# Sequence variants of a minibinder against a PadR family regulator

The target was a PadR family transcriptional regulator from the Terrabacteria group.

Target sequence: MESRYEKKIYLSFLSIHILYHASIDPIYGSWMIEELQHHGYQVGPSHIYPLLKEMVDEGLLVCIENSDSGRMRKYYSITDKGIGLFQQLNEKITELSHEIHQKKIGGQHE

Starting binder sequence: SPPSPSMRAALDKAMLALKEALDAGEKNLDTEEMLRALRRKPSGELGDPDPNDTFKYDSDQLAVHDIFMRFKYLGKSLQEVYDYLKKIRNQ

Predicted structure:
């Protein structure tokens, strides 16, 4: 059984993935689900669409539609607020990754 | 191939927004400002959406938006985006 704290951490990772990909190009919900599954996350529409809605409600994303395709298609485009948040998070992720991968060996062999 | 009338209209709207920002000395143009520019009617009038409504864009407007977002991601200046759109516009 996954703990409530573990779920909270994984949802944060999913949210960071969404912000990253949206910072490159506008994204579809179905594409995002497939992309996360390729990264090994066990996710589906019941996980992803609520996150996308929350991000839109928080002003991190804007939901837009293509009006002239044969099917109505929803895209999510990142806002400047979302870009700013992702940049801040990316700096923290980089620092944490460096700390995790540090080895003590170098300092001891001086 | 040359851009369609629809593509030219989308390019003109984006280029106008970029030009106005450049003339004002701005270094950045918000993604939402570009989206508003792309849906601006010829009269200049904008309708504000109901909070639960989604703005609709045609494929040419979305293609221009995608170019803007890509250049923003790559850290390109507003002038670089403007020049690229102008090049497409004048093919």
């Amino acid at each position: 059984m996954e703990s409530r704290y573990e779920k909270k951490i994984y949802l944060s990772f999913l949210s960071i993935h969404i912000l990253y990909h949206a910072s490159i190009d506008p994204i579809y919900g179905s594409w995002m689900i497939e992309e996360l599954q390729h990264h090994g996350y066990q996710v589906g529409p019941s996980h992803i669409y609520p996150l996308l809605k929350e991000m839109v409600d928080e002003g991190l994303l804007v939901c837009i539609e293509n009006s002239d395709s044969g099917r109505m298609r929803k895209y999510y485009s990142i806002t400047d607020k979302g870009i700013g948040l992702f940049q801040q998070l990316n700096e923290k992720i980089t620092e944490l990754s460096h700390e995790i991968h540090q080895k003590k060996i170098g300092g001891q062999h001086e | 191939s040359p851009p369609s009338p629809s593509m030219r209209a989308a390019l003109d709207k984006a280029m106008l927004a970029l030009k106005e920002a450049l003339d004002a000395g701005e270094k950045n143009l918000d993604t939402e400002e570009m989206l508003r520019a792309l849906r601006r009617k010829p009269s200049g009038e904008l309708g504000d959406p109901d909070p639960n409504d989604t703005f609709k864009y045609d494929s040419d407007q979305l293609a221009v938006h995608d170019i803007f977002m890509r250049f923003k991601y790559l850290g390109k200046s507003l002038q670089e985006v403007y020049d690229y759109l102008k090049k497409i516009r004048n093919q």

All structures and binding effects described here were predicted by computation, not measured.

## 1. Leu62Phe

Consider Leu62Phe, at a position in binder helix 3 that rested against target Asn66 and Tyr75. Relative to the starting design, the first incumbent, predicted affinity was neither raised nor lowered, and leucine stayed. Phenylalanine kept target Tyr75 and exchanged Asn66 for Pro26 and Ile64, apparently an even trade.

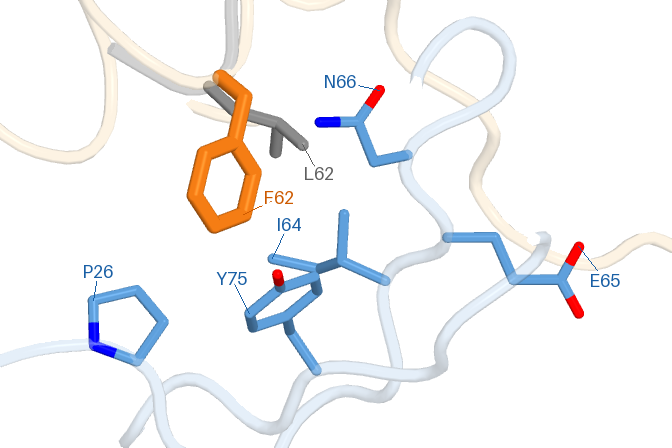
Leu62Phe with target Pro26, Ile64, Asn66 and Tyr75, showing the old side chain in gray, the new in orange and target residues in blue. Dashes in these pictures mark polar contacts in a single prediction; the text counts only contacts that most of the models share.

## 2. Glu32Asp

Glu32, in binder helix 2, lay against target Val62 and Thr79. Binding was evaluated for Glu32Asp, which was predicted to hurt it severely. No reliable bound arrangement emerged, and the candidate was dropped. Aspartate kept the charge but was one methylene shorter, so reach probably mattered.

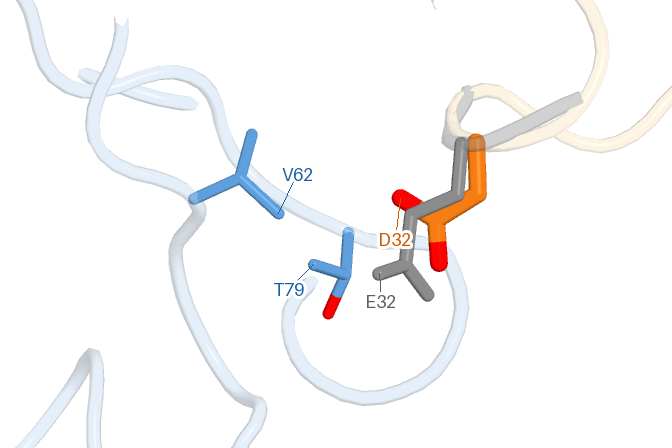
Glu32Asp with target Val62 and Thr79.

## 3. Leu35Ser

Leu35, also in binder helix 2, contacted target Ile64. Given Leu35Ser, expected binding was greatly diminished, and leucine stayed. The candidate could not be placed with confidence; small, polar serine presumably left a hydrophobic patch uncovered.

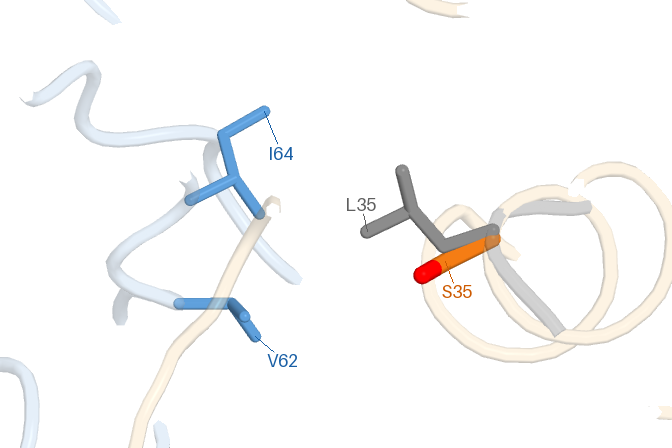
Leu35Ser overlaid on the incumbent's pose, with target Val62 and Ile64.

## 4. Phe55Asn

Phe55, in the binder's strand, shared a backbone hydrogen bond with target Glu65. Under Phe55Asn, the modelled interface became much weaker, with no dependable pose, and the mutation was discarded. Asparagine offered the same backbone groups, so the ring may have been needed to hold the strand in shape.

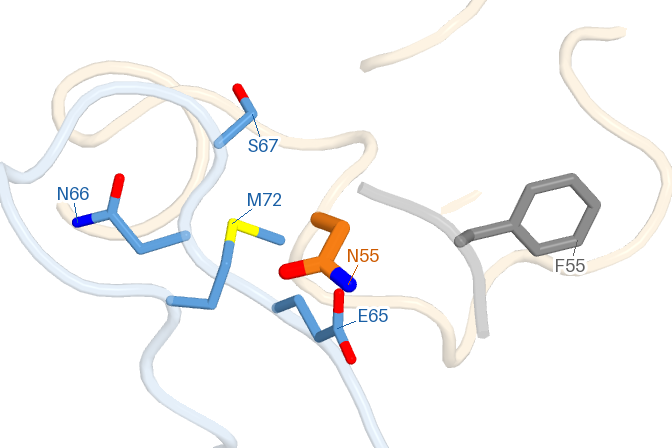
Phe55Asn overlaid on the incumbent's pose, with target Glu65, Asn66, Ser67 and Met72.

## 5. Asp30Ser

Asp30, in a binder loop, pressed against target Asp80, bringing two negative charges together. For the Asp30Ser variant, the predicted strength of binding grew, and it became the incumbent. Serine only grazed Asp80, so relief of repulsion was the likely cause. Binder Thr31 lost its backbone hydrogen bond to target Asp80 but settled against Ile78, while binder Met69 reached target Pro26 and Ile78.

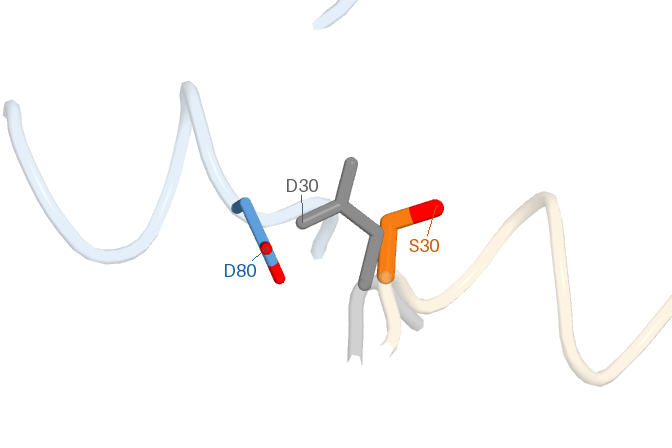
Asp30Ser with target Asp80.

## 6. Lys72Ala

Consider Lys72Ala, in binder helix 3, where lysine formed a salt bridge with target Asp80 and leaned on Ile83. Relative to the incumbent, predicted affinity was sharply lowered, and lysine stayed. No convincing complex emerged, probably because alanine supplied neither the charge nor the reach for those contacts.

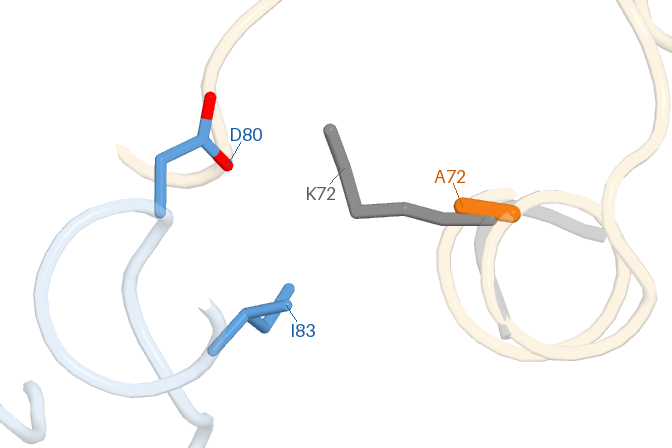
Lys72Ala overlaid on the incumbent's pose, with target Asp80 and Ile83.

## 7. Lys72Tyr

Lys72Tyr replaced the same binder lysine, the partner of target Asp80 and Ile83, with a large aromatic residue. On evaluation, it hurt predicted binding badly and was set aside. The pose was again uncertain. Together with the alanine result, this suggested that bulk could not replace a flexible, positive side chain.

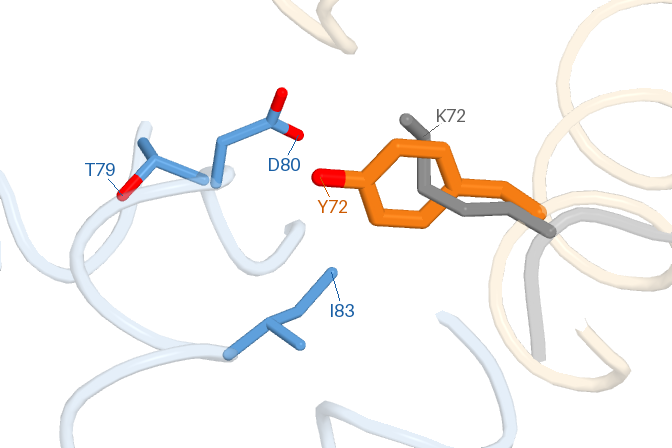
Lys72Tyr overlaid on the incumbent's pose, with target Thr79, Asp80 and Ile83.

## 8. Asp66Val

Asp66, in binder helix 3, touched target Pro26. Given Asp66Val, expected binding was improved, and the mutation joined Asp30Ser in the incumbent. Valine kept the proline contact, and plausibly helped by removing a negative charge from the neighborhood of target Asp25. Binder Thr31 regained its backbone hydrogen bond to target Asp80, while binder Met69 left target Pro26 and Ile78.

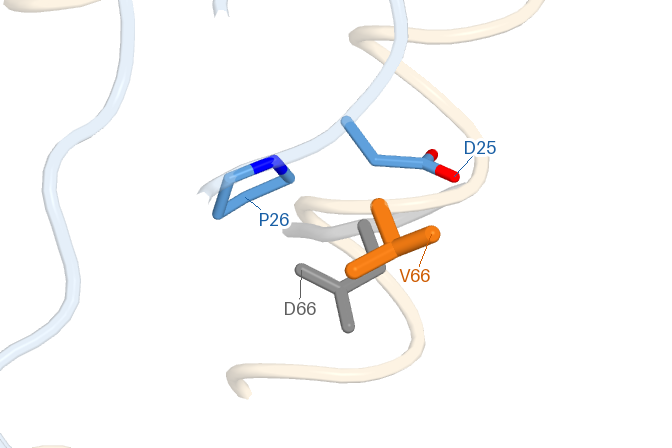
Asp66Val with target Asp25 and Pro26.

## 9. Asp58Asn

Asp58, in a binder loop, hydrogen-bonded through its backbone to target Ser67 and sat near the like charge of target Asp68. Under Asp58Asn, the modelled interface became neither stronger nor weaker, so the incumbent stood. Asparagine kept the bond and removed the charge, while several contacts shifted elsewhere. The repulsion had perhaps cost little.

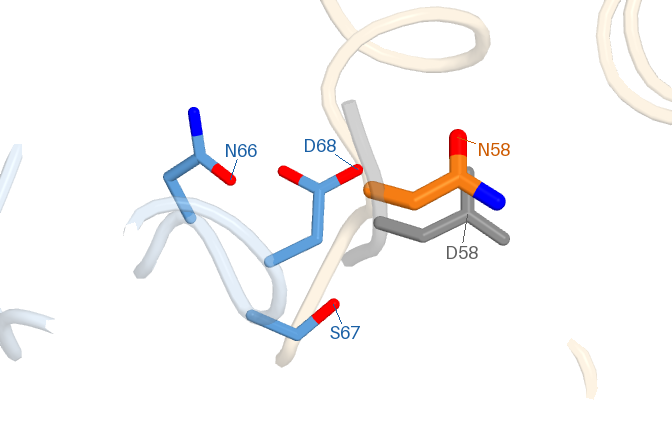
Asp58Asn with target Asn66, Ser67 and Asp68.

## 10. Asn28Glu

Asn28, in a binder loop, hydrogen-bonded to target Asp80. For the Asn28Glu variant, the computed strength of binding shrank, and asparagine was retained. Glutamate replaced the bond with a negative charge beside Asp80, and binder Thr31 lost its packing against target Ile78. As at binder position 30, repulsion seemed to make an acid unsuitable.

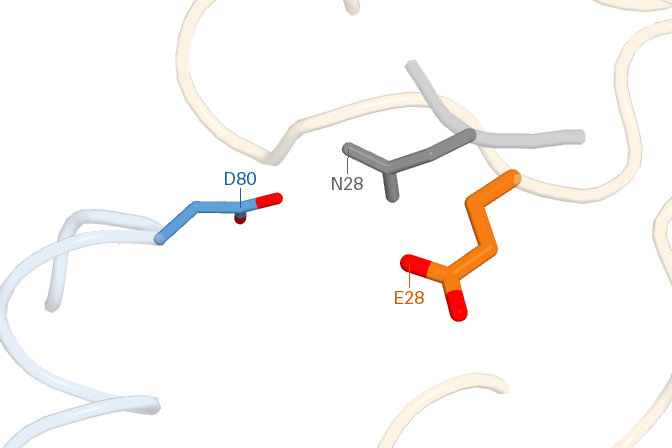
Asn28Glu with target Asp80.

## 11. Tyr57Leu

Consider Tyr57Leu, in the binder's strand, where tyrosine lay against target Ile64 and made backbone hydrogen bonds with Glu65 and Ser67. Predicted affinity was raised greatly over the incumbent's, and the mutation was carried forward.

Leucine kept the target Ile64 and Glu65 contacts, and its backbone bonded to Asn66 instead of Ser67. Binder Phe55 gained a backbone bond with target Cys63, and binder Met69 returned to target Ile78. The smaller hydrophobic side chain may have let the two strands pair more favorably.

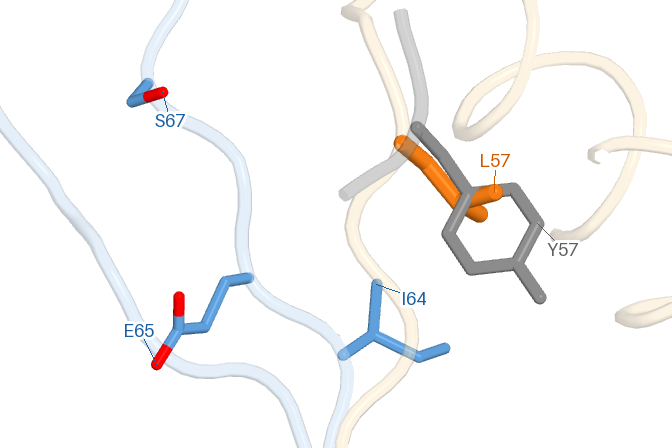
Tyr57Leu with target Ile64, Glu65 and Ser67.

## 12. Asp58Asn alongside Leu57

In the new incumbent, binder Asp58 still lay near target Asp68. Binding was evaluated again for Asp58Asn, which was predicted neither to help nor to hurt, and aspartate stayed. Asparagine only brushed target Asn66, Ser67 and Asp68, while binder Phe55 gained contact with target Val62. This charge again seemed unimportant.

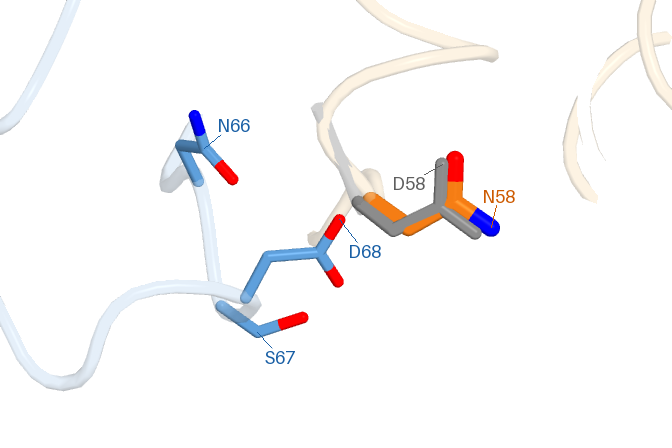
Asp58Asn beside target Asn66, Ser67 and Asp68.

## 13. Thr54Leu

Thr54, in the binder's strand, contacted target Cys63 and Glu65. Given Thr54Leu, expected binding was greatly diminished, and threonine stayed. Leucine kept both contacts, but binder Glu32 and Leu35 lost target Val62, and binder Met69 lost target Ile78. Binder Glu32 also came near the like charge of target Asp80. The mutation may have disturbed how the whole binder sat.

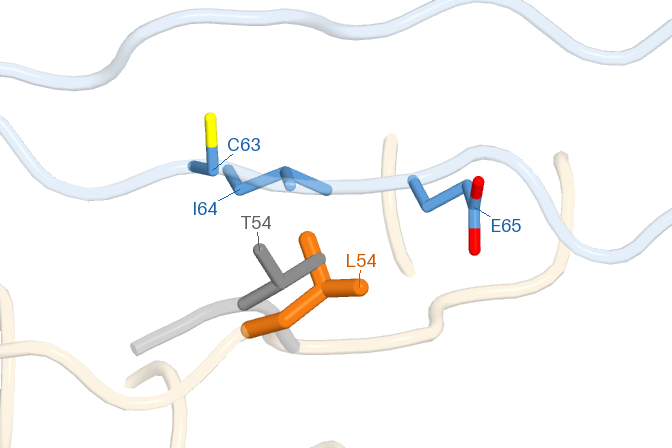
Thr54Leu with target Cys63, Ile64 and Glu65.

## 14. Val66Arg

Val66, in binder helix 3, rested on target Pro26. Under Val66Arg, the modelled interface became neither stronger nor weaker, so valine remained. Arginine kept the proline contact and formed a salt bridge with target Asp25, but binder Arg70 lost its own bridge to that residue. One bridge apparently just replaced another.

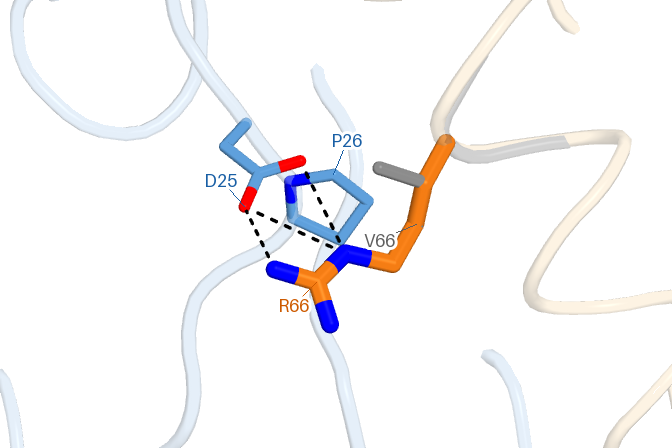
Val66Arg with target Asp25 and Pro26.

## 15. Leu57Lys

Leu57, in the binder's strand, touched target Ile64 and bonded through its backbone to Glu65 and Asn66. For the Leu57Lys variant, the predicted strength of binding shrank drastically, and leucine stayed. No trustworthy pose was found. A charged side chain probably suited Ile64 less well than either leucine or tyrosine.

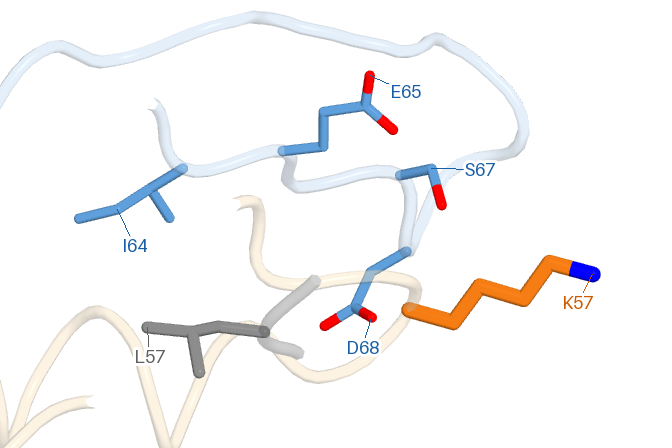
Leu57Lys overlaid on the incumbent's pose, with target Ile64, Glu65, Ser67 and Asp68.

## 16. Thr54Val

Consider Thr54Val, which exchanged a hydroxyl for a methyl where the binder's strand met target Cys63 and Glu65. Relative to the incumbent, predicted affinity was steeply lowered, and the candidate was dropped. Without a reliable pose, no contacts explained the loss. Since both valine and leucine fared poorly, threonine's hydroxyl may have mattered.

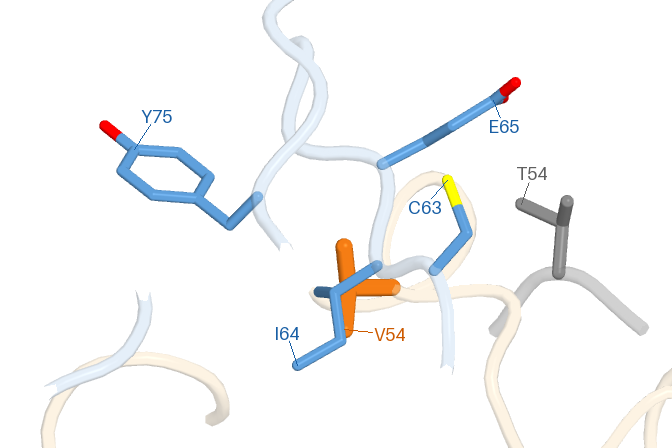
Thr54Val overlaid on the incumbent's pose, with target Cys63, Ile64, Glu65 and Tyr75.

## The resulting design and the target's preferences

The best design carried Asp30Ser, Tyr57Leu and Asp66Val. Its interface was modelled with confidence, and its predicted binding was far better than that of the starting design.

Final binder sequence: SPPSPSMRAALDKAMLALKEALDAGEKNLSTEEMLRALRRKPSGELGDPDPNDTFKLDSDQLAVHVIFMRFKYLGKSLQEVYDYLKKIRNQ

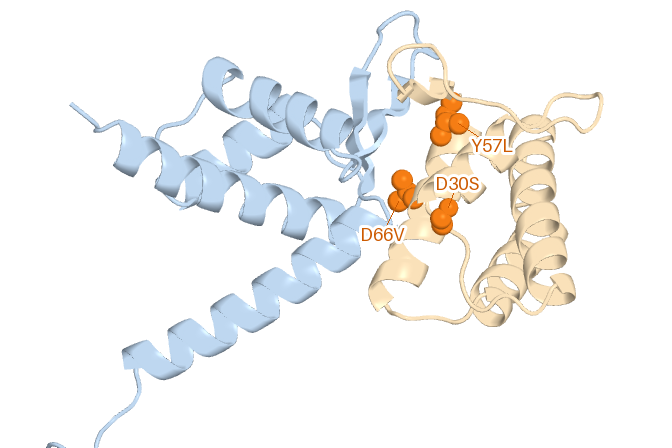
The final complex, with the target in pale blue, the binder in pale orange and side chains that differ from the start as orange spheres.

The predictions favored a binder strand paired with target Cys63 and Glu65, carrying threonine at 54, phenylalanine at 55 and leucine at 57. Target Val62 and Ile64 were best covered by binder Leu35 and Leu57 together with the long side chain of Glu32. Binder Ser59, Leu62 and His65 added contacts, though only position 62 was varied, and it accepted phenylalanine too.

Around target Asp80, the predictions favored a positive lysine at binder position 72 and neutral polar residues at 28 and 30, alongside the hydrogen bonds of Thr31. Near target Asp25 and Pro26, valine and arginine served about equally at binder position 66.

On the binder, the predictions argued against acids at 28, 30 and 66, although an acid was tolerated at 58. They also disfavored shortening Glu32, replacing Lys72 with an uncharged residue, putting a purely hydrophobic side chain at 54, and placing small polar or charged residues at the hydrophobic positions 35, 55 and 57.